# Tuning an antibody against an ArsR-type helix-turn-helix protein

The target is an HTH ArsR-type domain-containing protein from Actinomycetes. The antibody's site on it is mostly helical, with contributions from strands and loops.

Target sequence: MGHGIDTADSATTRERLEAVGTADVAATLQALATPSRLRILAHLQEGPCSVGDLAEAVGMETSACSHQLRLLRNLGLVSGERHGRSIVYALYDNHVAELLDQALHHVEHLRLGLRDTPAAVAEDAPAGP

Starting antibody Fv: VH: EVQLVQSGAEVKKPGASVKVSCKASGYTFLLASIHWVRQAPGQGLEWIGGINPFLREAVYRRKFQGRVTMTADTSTSTVYMELSSLRSEDTAVYYCARESLDAPLDVWGQGTLVTVSS VL: DVQVTQSPSSLSASVGDRVTITCRSSQSLLDSDDDSELSWYLHKPGKAPQLLIYEISKRASGVPDRFSGSGSGTDFTLTISSLQPEDFATYYCMQHYWDEITFGQGTKVEIK

Predicted starting complex, target first:
């Protein structure tokens, strides 16, 4: 009994991936695989931001930042709202923030694991219990 | 290599509809929007609209709103543009073009001539 | 209601000449926090358009370094530093504003 109370929530990860669309999930992850886009998303976790302020914060030309924001918006990773003559960008929702947090958390844990378990101890020596 | 291959030329009467296809290959289809641009004889380039295949959302130039529909078929990596209530001024070459992660409208289809005549 | 106006509408030049084409947008890229970008395209009869410059000044892959773009605000320039025979074409600027695209009217460059 590895399923939730609601039968719709009992599907395996594989079943959910097929139902949602494996290509769609892969495209989402591929969009994150660029340092400049990661820096943009990380800054937006701190709060909504205009194109000009974001470009300055991440060290990009404004037109380049604008291009990246359009691509991120087209892939459902950020949203923009017009406030008068300016557009204020934010992360699309909390799921994008959680995705970024989990990616960071994983990398941080790998580094902590390496510091806590020296590589020389972890290689071929232990016959286990 | 990245390619956009469009359907063949069409001849239509005023009041009819035309549906032009654009088959994409050589890249991840969901990562790029496809835009439609036309050129009437003796005229410049005119943007019609674009479709985001990931979000399944289209944006149309206001002039075409209500007459144009853009759709995407992910299983065949193909986008379609349908233009209805055709008039003689809709005679043009219609292009599809890709907005990639690197550059806007960087790869174009070969063009589809649509002729609207009585 | 963004309008993009090119000048001149046509010009004649000789091989080796420096050619300058100007694009003016009714919507400033710097006057607002709007999400917009300017690009330049080359178009020859019977061929698909070809991207030359994007993000105001970046050359697309394979574009010779004789092509350069510059500008800010509402005024943008495409420069061909030494015109070649294959550069005979119509040139378009394009503004990408949010989800919408607007082309200039085009500039026809003729070789004398």
């Amino acid at each position: 009994m590895g399923h939730g109370i609601d039968t719709a929530d009992s599907a395996t990860t594989r079943e959910r991936l097929e139902a949602v669309g494996t290509a769609d999930v892969a495209a989402t992850l591929q969009a994150l695989a660029t340092p400049s886009r990661l820096r943009i998303l990380a800054h937006l976790q701190e709060g909504p931001c205009s194109v000009g302020d974001l470009a300055e914060a991440v060290g990009m030309e404004t037109s380049a930042c604008s291009h990246q924001l359009r691509l991120l918006r087209n892939l459902g990773l950020v949203s923009g709202e017009r406030h008068g003559r300016s557009i204020v960008y934010a992360l699309y929702d909390n799921h994008v923030a959680e995705l970024l947090d989990q990616a960071l958390h994983h990398v941080e844990h790998l580094r902590l694991g390496l510091r806590d378990t020296p590589a020389a101890v972890a290689e071929d020596a232990p016959a286990g219990p | 290599e990245v390619q956009l291959v469009q359907s063949g030329a069409e001849v239509k009467k005023p009041g009819a509809s035309v549906k032009v296809s654009c088959k994409a290959s050589g890249y991840t289809f969901l990562l790029a929007s496809i835009h439609w641009v036309r050129q009437a004889p003796g005229q410049g380039l005119e943007w019609i609209g674009g479709i985001n295949p990931f979000l399944r959302e289209a944006v149309y130039r206001r002039k075409f709103q209500g007459r144009v529909t853009m759709t995407a078929d992910t299983s065949t990596s193909t986008v379609y543009m349908e233009l209805s209530s055709l008039r003689s001024e809709d005679t043009a070459v219609y292009y599809c073009a890709r907005e990639s992660l690197d550059a806007p409208l960087d790869v174009w289809g070969q063009g589809t001539l649509v002729t609207v005549s009585s | 209601d963004v309008q993009v106006t090119q000048s001149p509408s046509s010009l004649s030049a000789s091989v080796g000449d420096r050619v300058t084409i100007t694009c003016r947008s009714s919507q400033s890229l710097l006057d607002s926090d709007d999400d917009s970008e300017l690009s330049w395209y080359l178009h020859k009869p019977g061929k698909a358009p070809q991207l030359l410059i994007y993000e105001i000044s970046k050359r697309a892959s394979g574009v010779p370094d004789r092509f350069s773009g510059s500008g800010s605000g509402t005024d943008f320039t495409l420069t061909i530093s030494s015109l070649q025979p294959e550069d005979f074409a119509t040139y378009y600027c394009m503004q990408h504003y949010w989800d919408e695209i607007t082309f200039g009217q085009g500039t026809k460059v003729e070789i004398k």

Binder residues are marked HC (heavy chain) or LC (light chain) and numbered sequentially along each chain; unmarked residues are the target's. The site includes a hydrophobic patch (A27, A31, L71, L75) and a polar, arginine-rich stretch (S66, H67, R70, R73, N74). Every structure, gain, loss and neutral result here is computed, not measured.

Each candidate is built on and compared with the reference, the best design so far.

## HC D102N + LC H96W

What follows from removing a charge and enlarging a ring?

Prediction: Affinity holds steady, and the starting design remains the reference. LC W96 rests against R70 without histidine's hydrogen bond, while HC E99 gains a bond to N74, possibly compensating. HC 102 only grazes H67 either way.

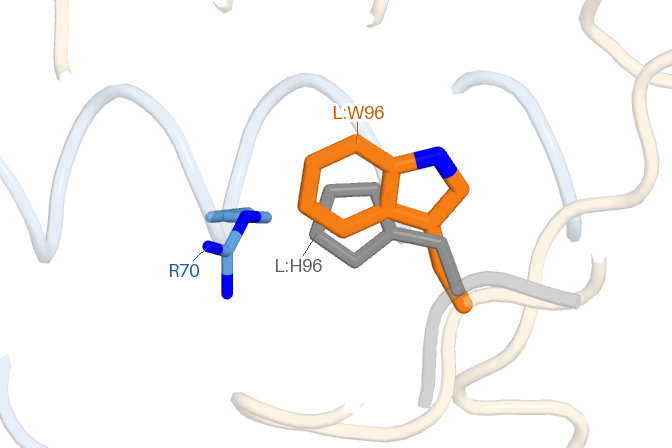
LC H96W beside R70, with the old side chain gray, the new one orange and target residues blue. In every panel, a dashed line is a polar contact in that particular model; the text goes by what most predictions agree on, which may be fewer bonds.

## LC D35Q + LC H96D

What if one light-chain loop loses an acid and another gains one?

Prediction: A large loss, so both replacements are dropped. LC D35 hydrogen-bonds to S66 and Y89 and pairs with R73, while LC H96 bonds to R70. The candidate cannot be placed reliably, so its contacts are unknown; either replacement could be responsible.

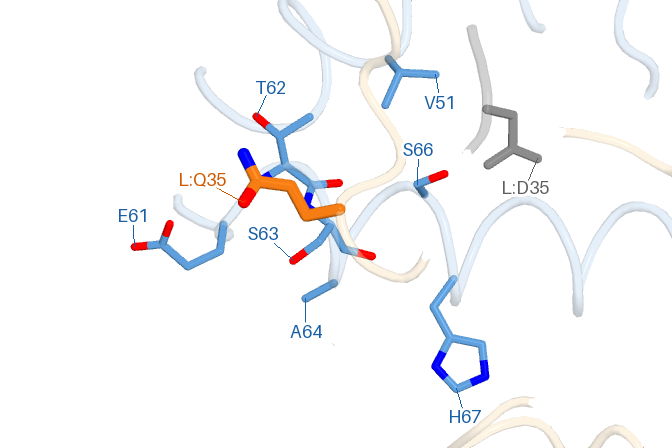
LC D35Q laid onto the earlier design's pose, near V51, S63, S66 and H67.

## HC N52Y

How does tyrosine fare next to N74?

Prediction: Little changes, and the reference stays. The ring keeps this CDR-H2 position against N74 but gives up a hydrogen bond to its backbone. Elsewhere, new heavy-chain backbone bonds to H67 may offset lost light-chain bonds to H67 and R73.

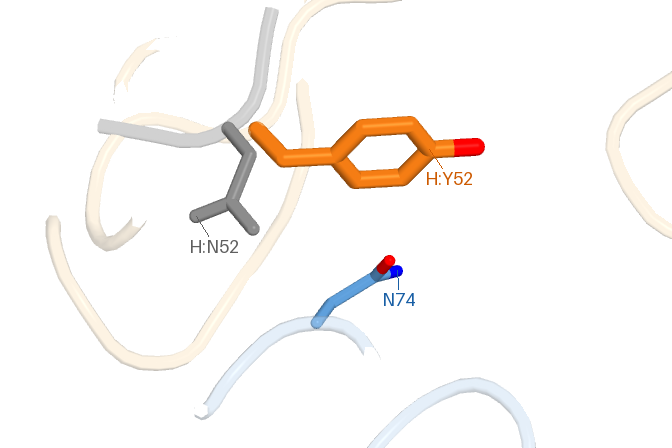
HC N52Y beside N74.

## HC F54S + LC E55S

What happens with a serine in each chain's second CDR?

Prediction: Computed affinity falls sharply, and the pair is discarded. HC F54 lies against D24, A27 and L75; LC E55 contacts S63 and A64 and hydrogen-bonds to H67. Serines probably cannot reach as far, though no dependable pose emerges and neither replacement is tested alone.

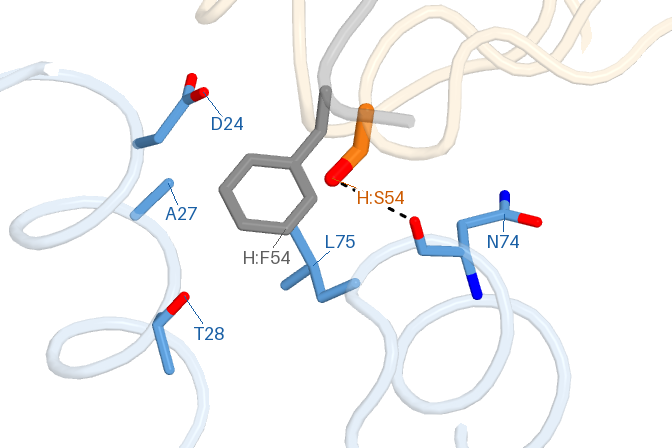
HC F54S among D24, A27, T28, N74 and L75.

## LC E37Y

Can tyrosine stand in for this CDR-L1 glutamate?

Prediction: The loss is large, so glutamate stays. LC E37 touches H67 and forms a salt bridge with R70. The candidate's binding mode is uncertain, but lost charge pairing or added bulk could explain the result.

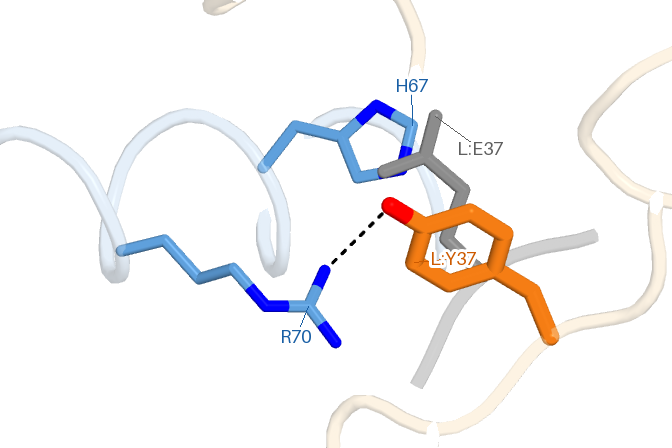
LC E37Y near H67 and R70.

## HC E99S

What does a small, neutral side chain do here in CDR-H3?

Prediction: Modelled affinity falls steeply, and the reference stands. HC E99 also forms a salt bridge with R70, which serine cannot do. No trustworthy pose is available, but this candidate and the previous one suggest that R70 favors an acidic partner from each chain.

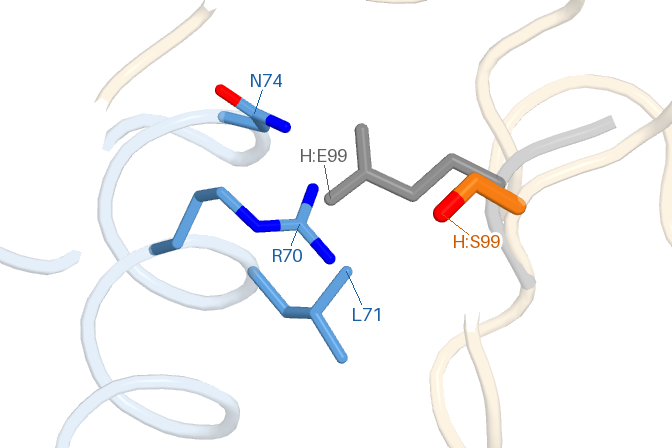
HC E99S near R70, L71 and N74.

## LC S32D

Does another acid in CDR-L1 matter?

Prediction: The effect is neutral, and serine stays. Neither residue holds a steady target contact, and LC D99 loses its salt bridge with R73. Negative charge without a partner seems to add little.

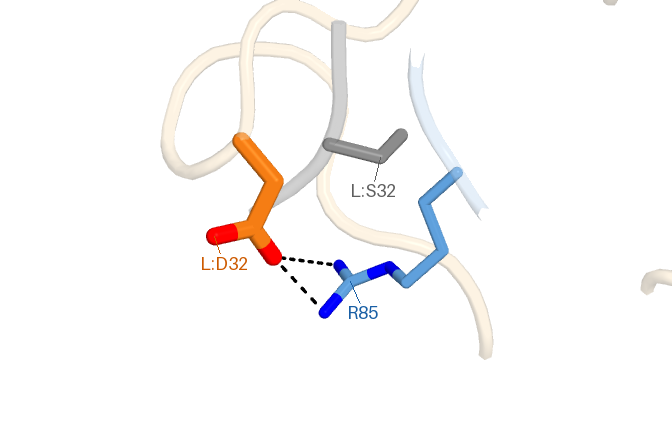
LC S32D near R85.

## LC S32Y

What about an aromatic ring at the same position?

Prediction: Affinity stays about level, so the reference is unchanged. Unlike serine, tyrosine contacts G52 and D53, with a backbone-to-backbone hydrogen bond to G52 and further bonds to D53 and E56. The contacts do not explain why no gain follows.

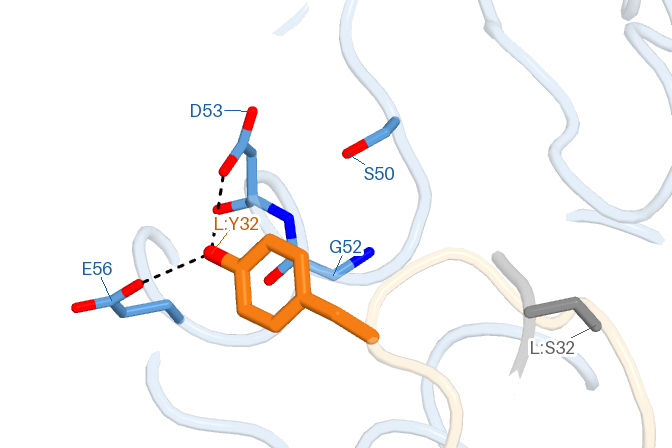
LC S32Y near S50, G52, D53 and E56, with the old binder laid onto the new pose.

## HC L101F

How does phenylalanine compare with leucine in CDR-H3?

Prediction: A large gain makes this the new reference. Leucine contacts only L71, whereas phenylalanine reaches A31, R37, L71, L72 and L75, and its backbone bonds to Q68. The larger ring probably fills the hydrophobic patch more completely.

Nearby, HC S33 gains a hydrogen bond to N74, the HC S100 backbone bonds to H67, and HC E99 meets L71, although LC H96 loses its bond to R70.

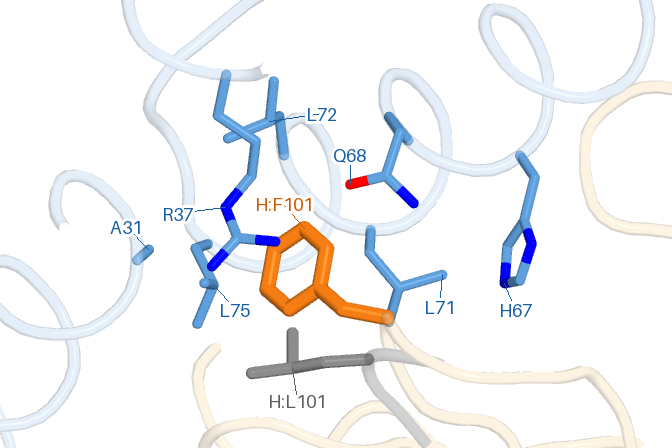
HC L101F among A31, R37, Q68, L71, L72 and L75.

## HC D102E + LC W98F

What comes of a longer acid and a smaller ring?

Prediction: Computed affinity falls, and the pair is set aside. HC 102 still only brushes H67. LC F98 preserves tryptophan's contacts with R73, G80 and I87, including its backbone bond to R73, and LC H96 regains its bond to R70. These contacts leave the loss unexplained.

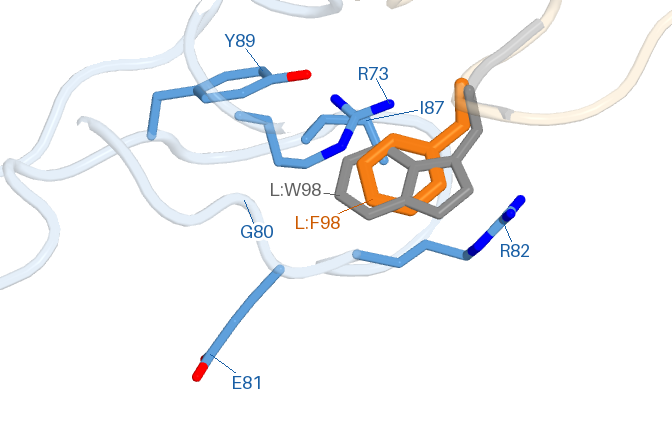
LC W98F near R73, G80, R82, I87 and Y89.

## LC S28N

Does an amide early in CDR-L1 make a difference?

Prediction: No appreciable change, so serine is retained. Neither side chain engages the target consistently. LC D31 picks up a salt bridge with R85, without evident benefit.

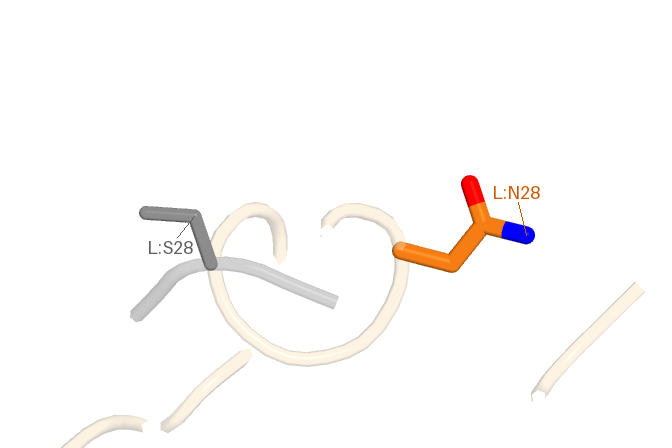
LC S28N, with the old binder laid onto the new pose and no target residue close enough to draw.

## HC N52S + LC W98F

What if the smaller CDR-L3 ring accompanies a serine in CDR-H2?

Prediction: Modelled affinity rises, and both replacements join HC L101F in the reference. HC S52 keeps asparagine's bond to the N74 backbone, while LC F98 keeps tryptophan's contacts and adds Y89. HC P104 now touches H67, LC E37 bonds to H67, and LC H96 bonds to R70.

Smaller side chains may let the loops settle more closely. Neither earns the credit alone, and LC W98F also appears in a losing pair.

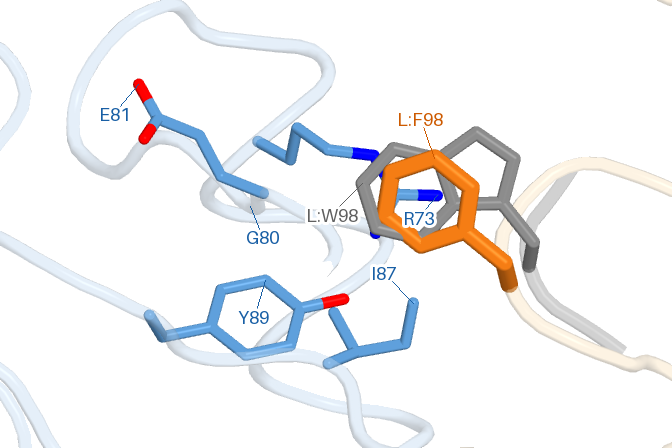
LC W98F near R73, G80, E81, I87 and Y89.

## HC L55V + LC D35N

How do two conservative replacements fare together?

Prediction: They bring a large loss and are dropped. HC V55 touches N74 as leucine does. LC N35 keeps V51 but loses aspartate's contact with I87 and bonds to S66 and Y89. Backbone bonds from LC S36 to S66 and LC F98 to R73 also vanish. This points toward LC D35N, without isolating it.

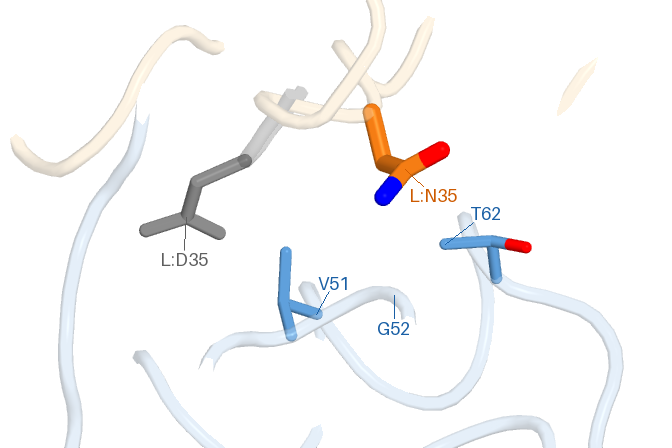
LC D35N near V51, G52 and T62, with the old binder laid onto the new pose.

## HC D102K + LC I56E

What results from reversing one charge and introducing another?

Prediction: Affinity is essentially unchanged, and neither is adopted. HC K102, like aspartate, scarcely reaches H67. LC E56 hydrogen-bonds to S63, which isoleucine only skims. Both positions appear peripheral, where water may compete for such a bond.

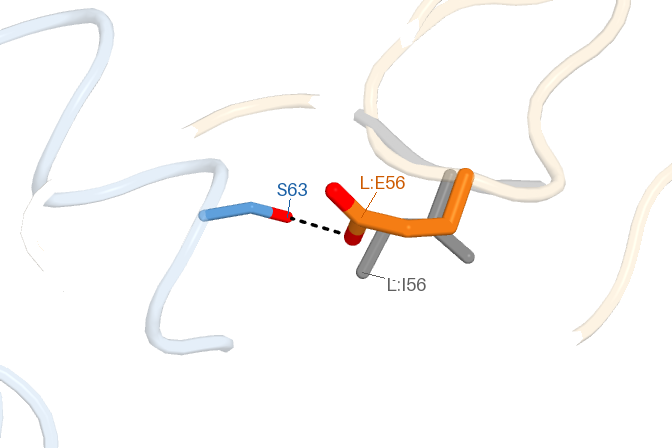
LC I56E beside S63.

## LC D33N

Does this CDR-L1 aspartate need its charge?

Prediction: The replacement is neutral, and the reference stays. Aspartate bonds to the V51 backbone, whereas asparagine only brushes R85 and I87. Both the charge and that bond seem dispensable.

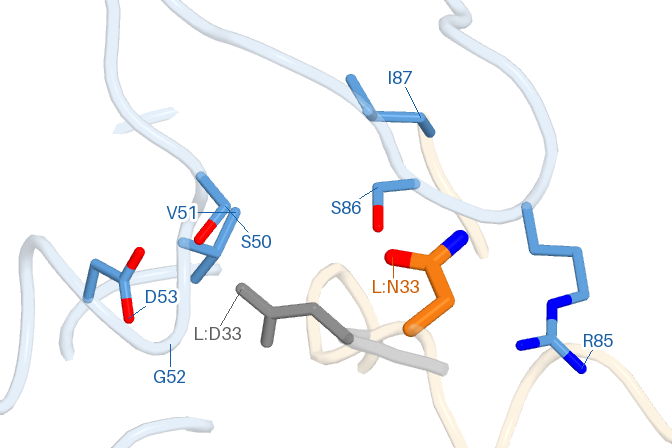
LC D33N near S50, V51, R85, S86 and I87.

## HC N52S + HC L101F + LC W98F

The best design overall carries these three replacements, with a large predicted gain over the start and a confidently modelled interface.

Final sequence: VH: EVQLVQSGAEVKKPGASVKVSCKASGYTFLLASIHWVRQAPGQGLEWIGGISPFLREAVYRRKFQGRVTMTADTSTSTVYMELSSLRSEDTAVYYCARESFDAPLDVWGQGTLVTVSS VL: DVQVTQSPSSLSASVGDRVTITCRSSQSLLDSDDDSELSWYLHKPGKAPQLLIYEISKRASGVPDRFSGSGSGTDFTLTISSLQPEDFATYYCMQHYFDEITFGQGTKVEIK

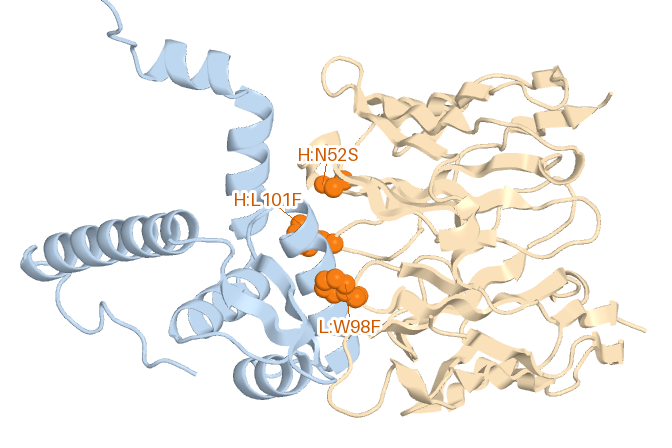
The final complex, with the target pale blue, the binder pale orange and the side chains that differ from the start as orange spheres.

## What this target wants

On the hydrophobic patch, the predictions favor large nonpolar side chains. The clearest case is HC F101 against A31, L71, L72 and L75, with HC L30, HC L31 and HC F54 covering the surface around A27.

On the polar stretch, they favor well-placed acids: HC E99 and LC E37 at R70, and probably LC D35 at S66 and Y89, since both candidates that alter it fare far worse. A small hydrogen-bonding serine at HC 52 and phenylalanine at LC 98 are favored as a pair.

The predictions argue against removing those acids or shrinking HC F54 and LC E55 together. They offer little reward for extra charges or hydrogen bonds at the rim, as at LC 32 and LC 56.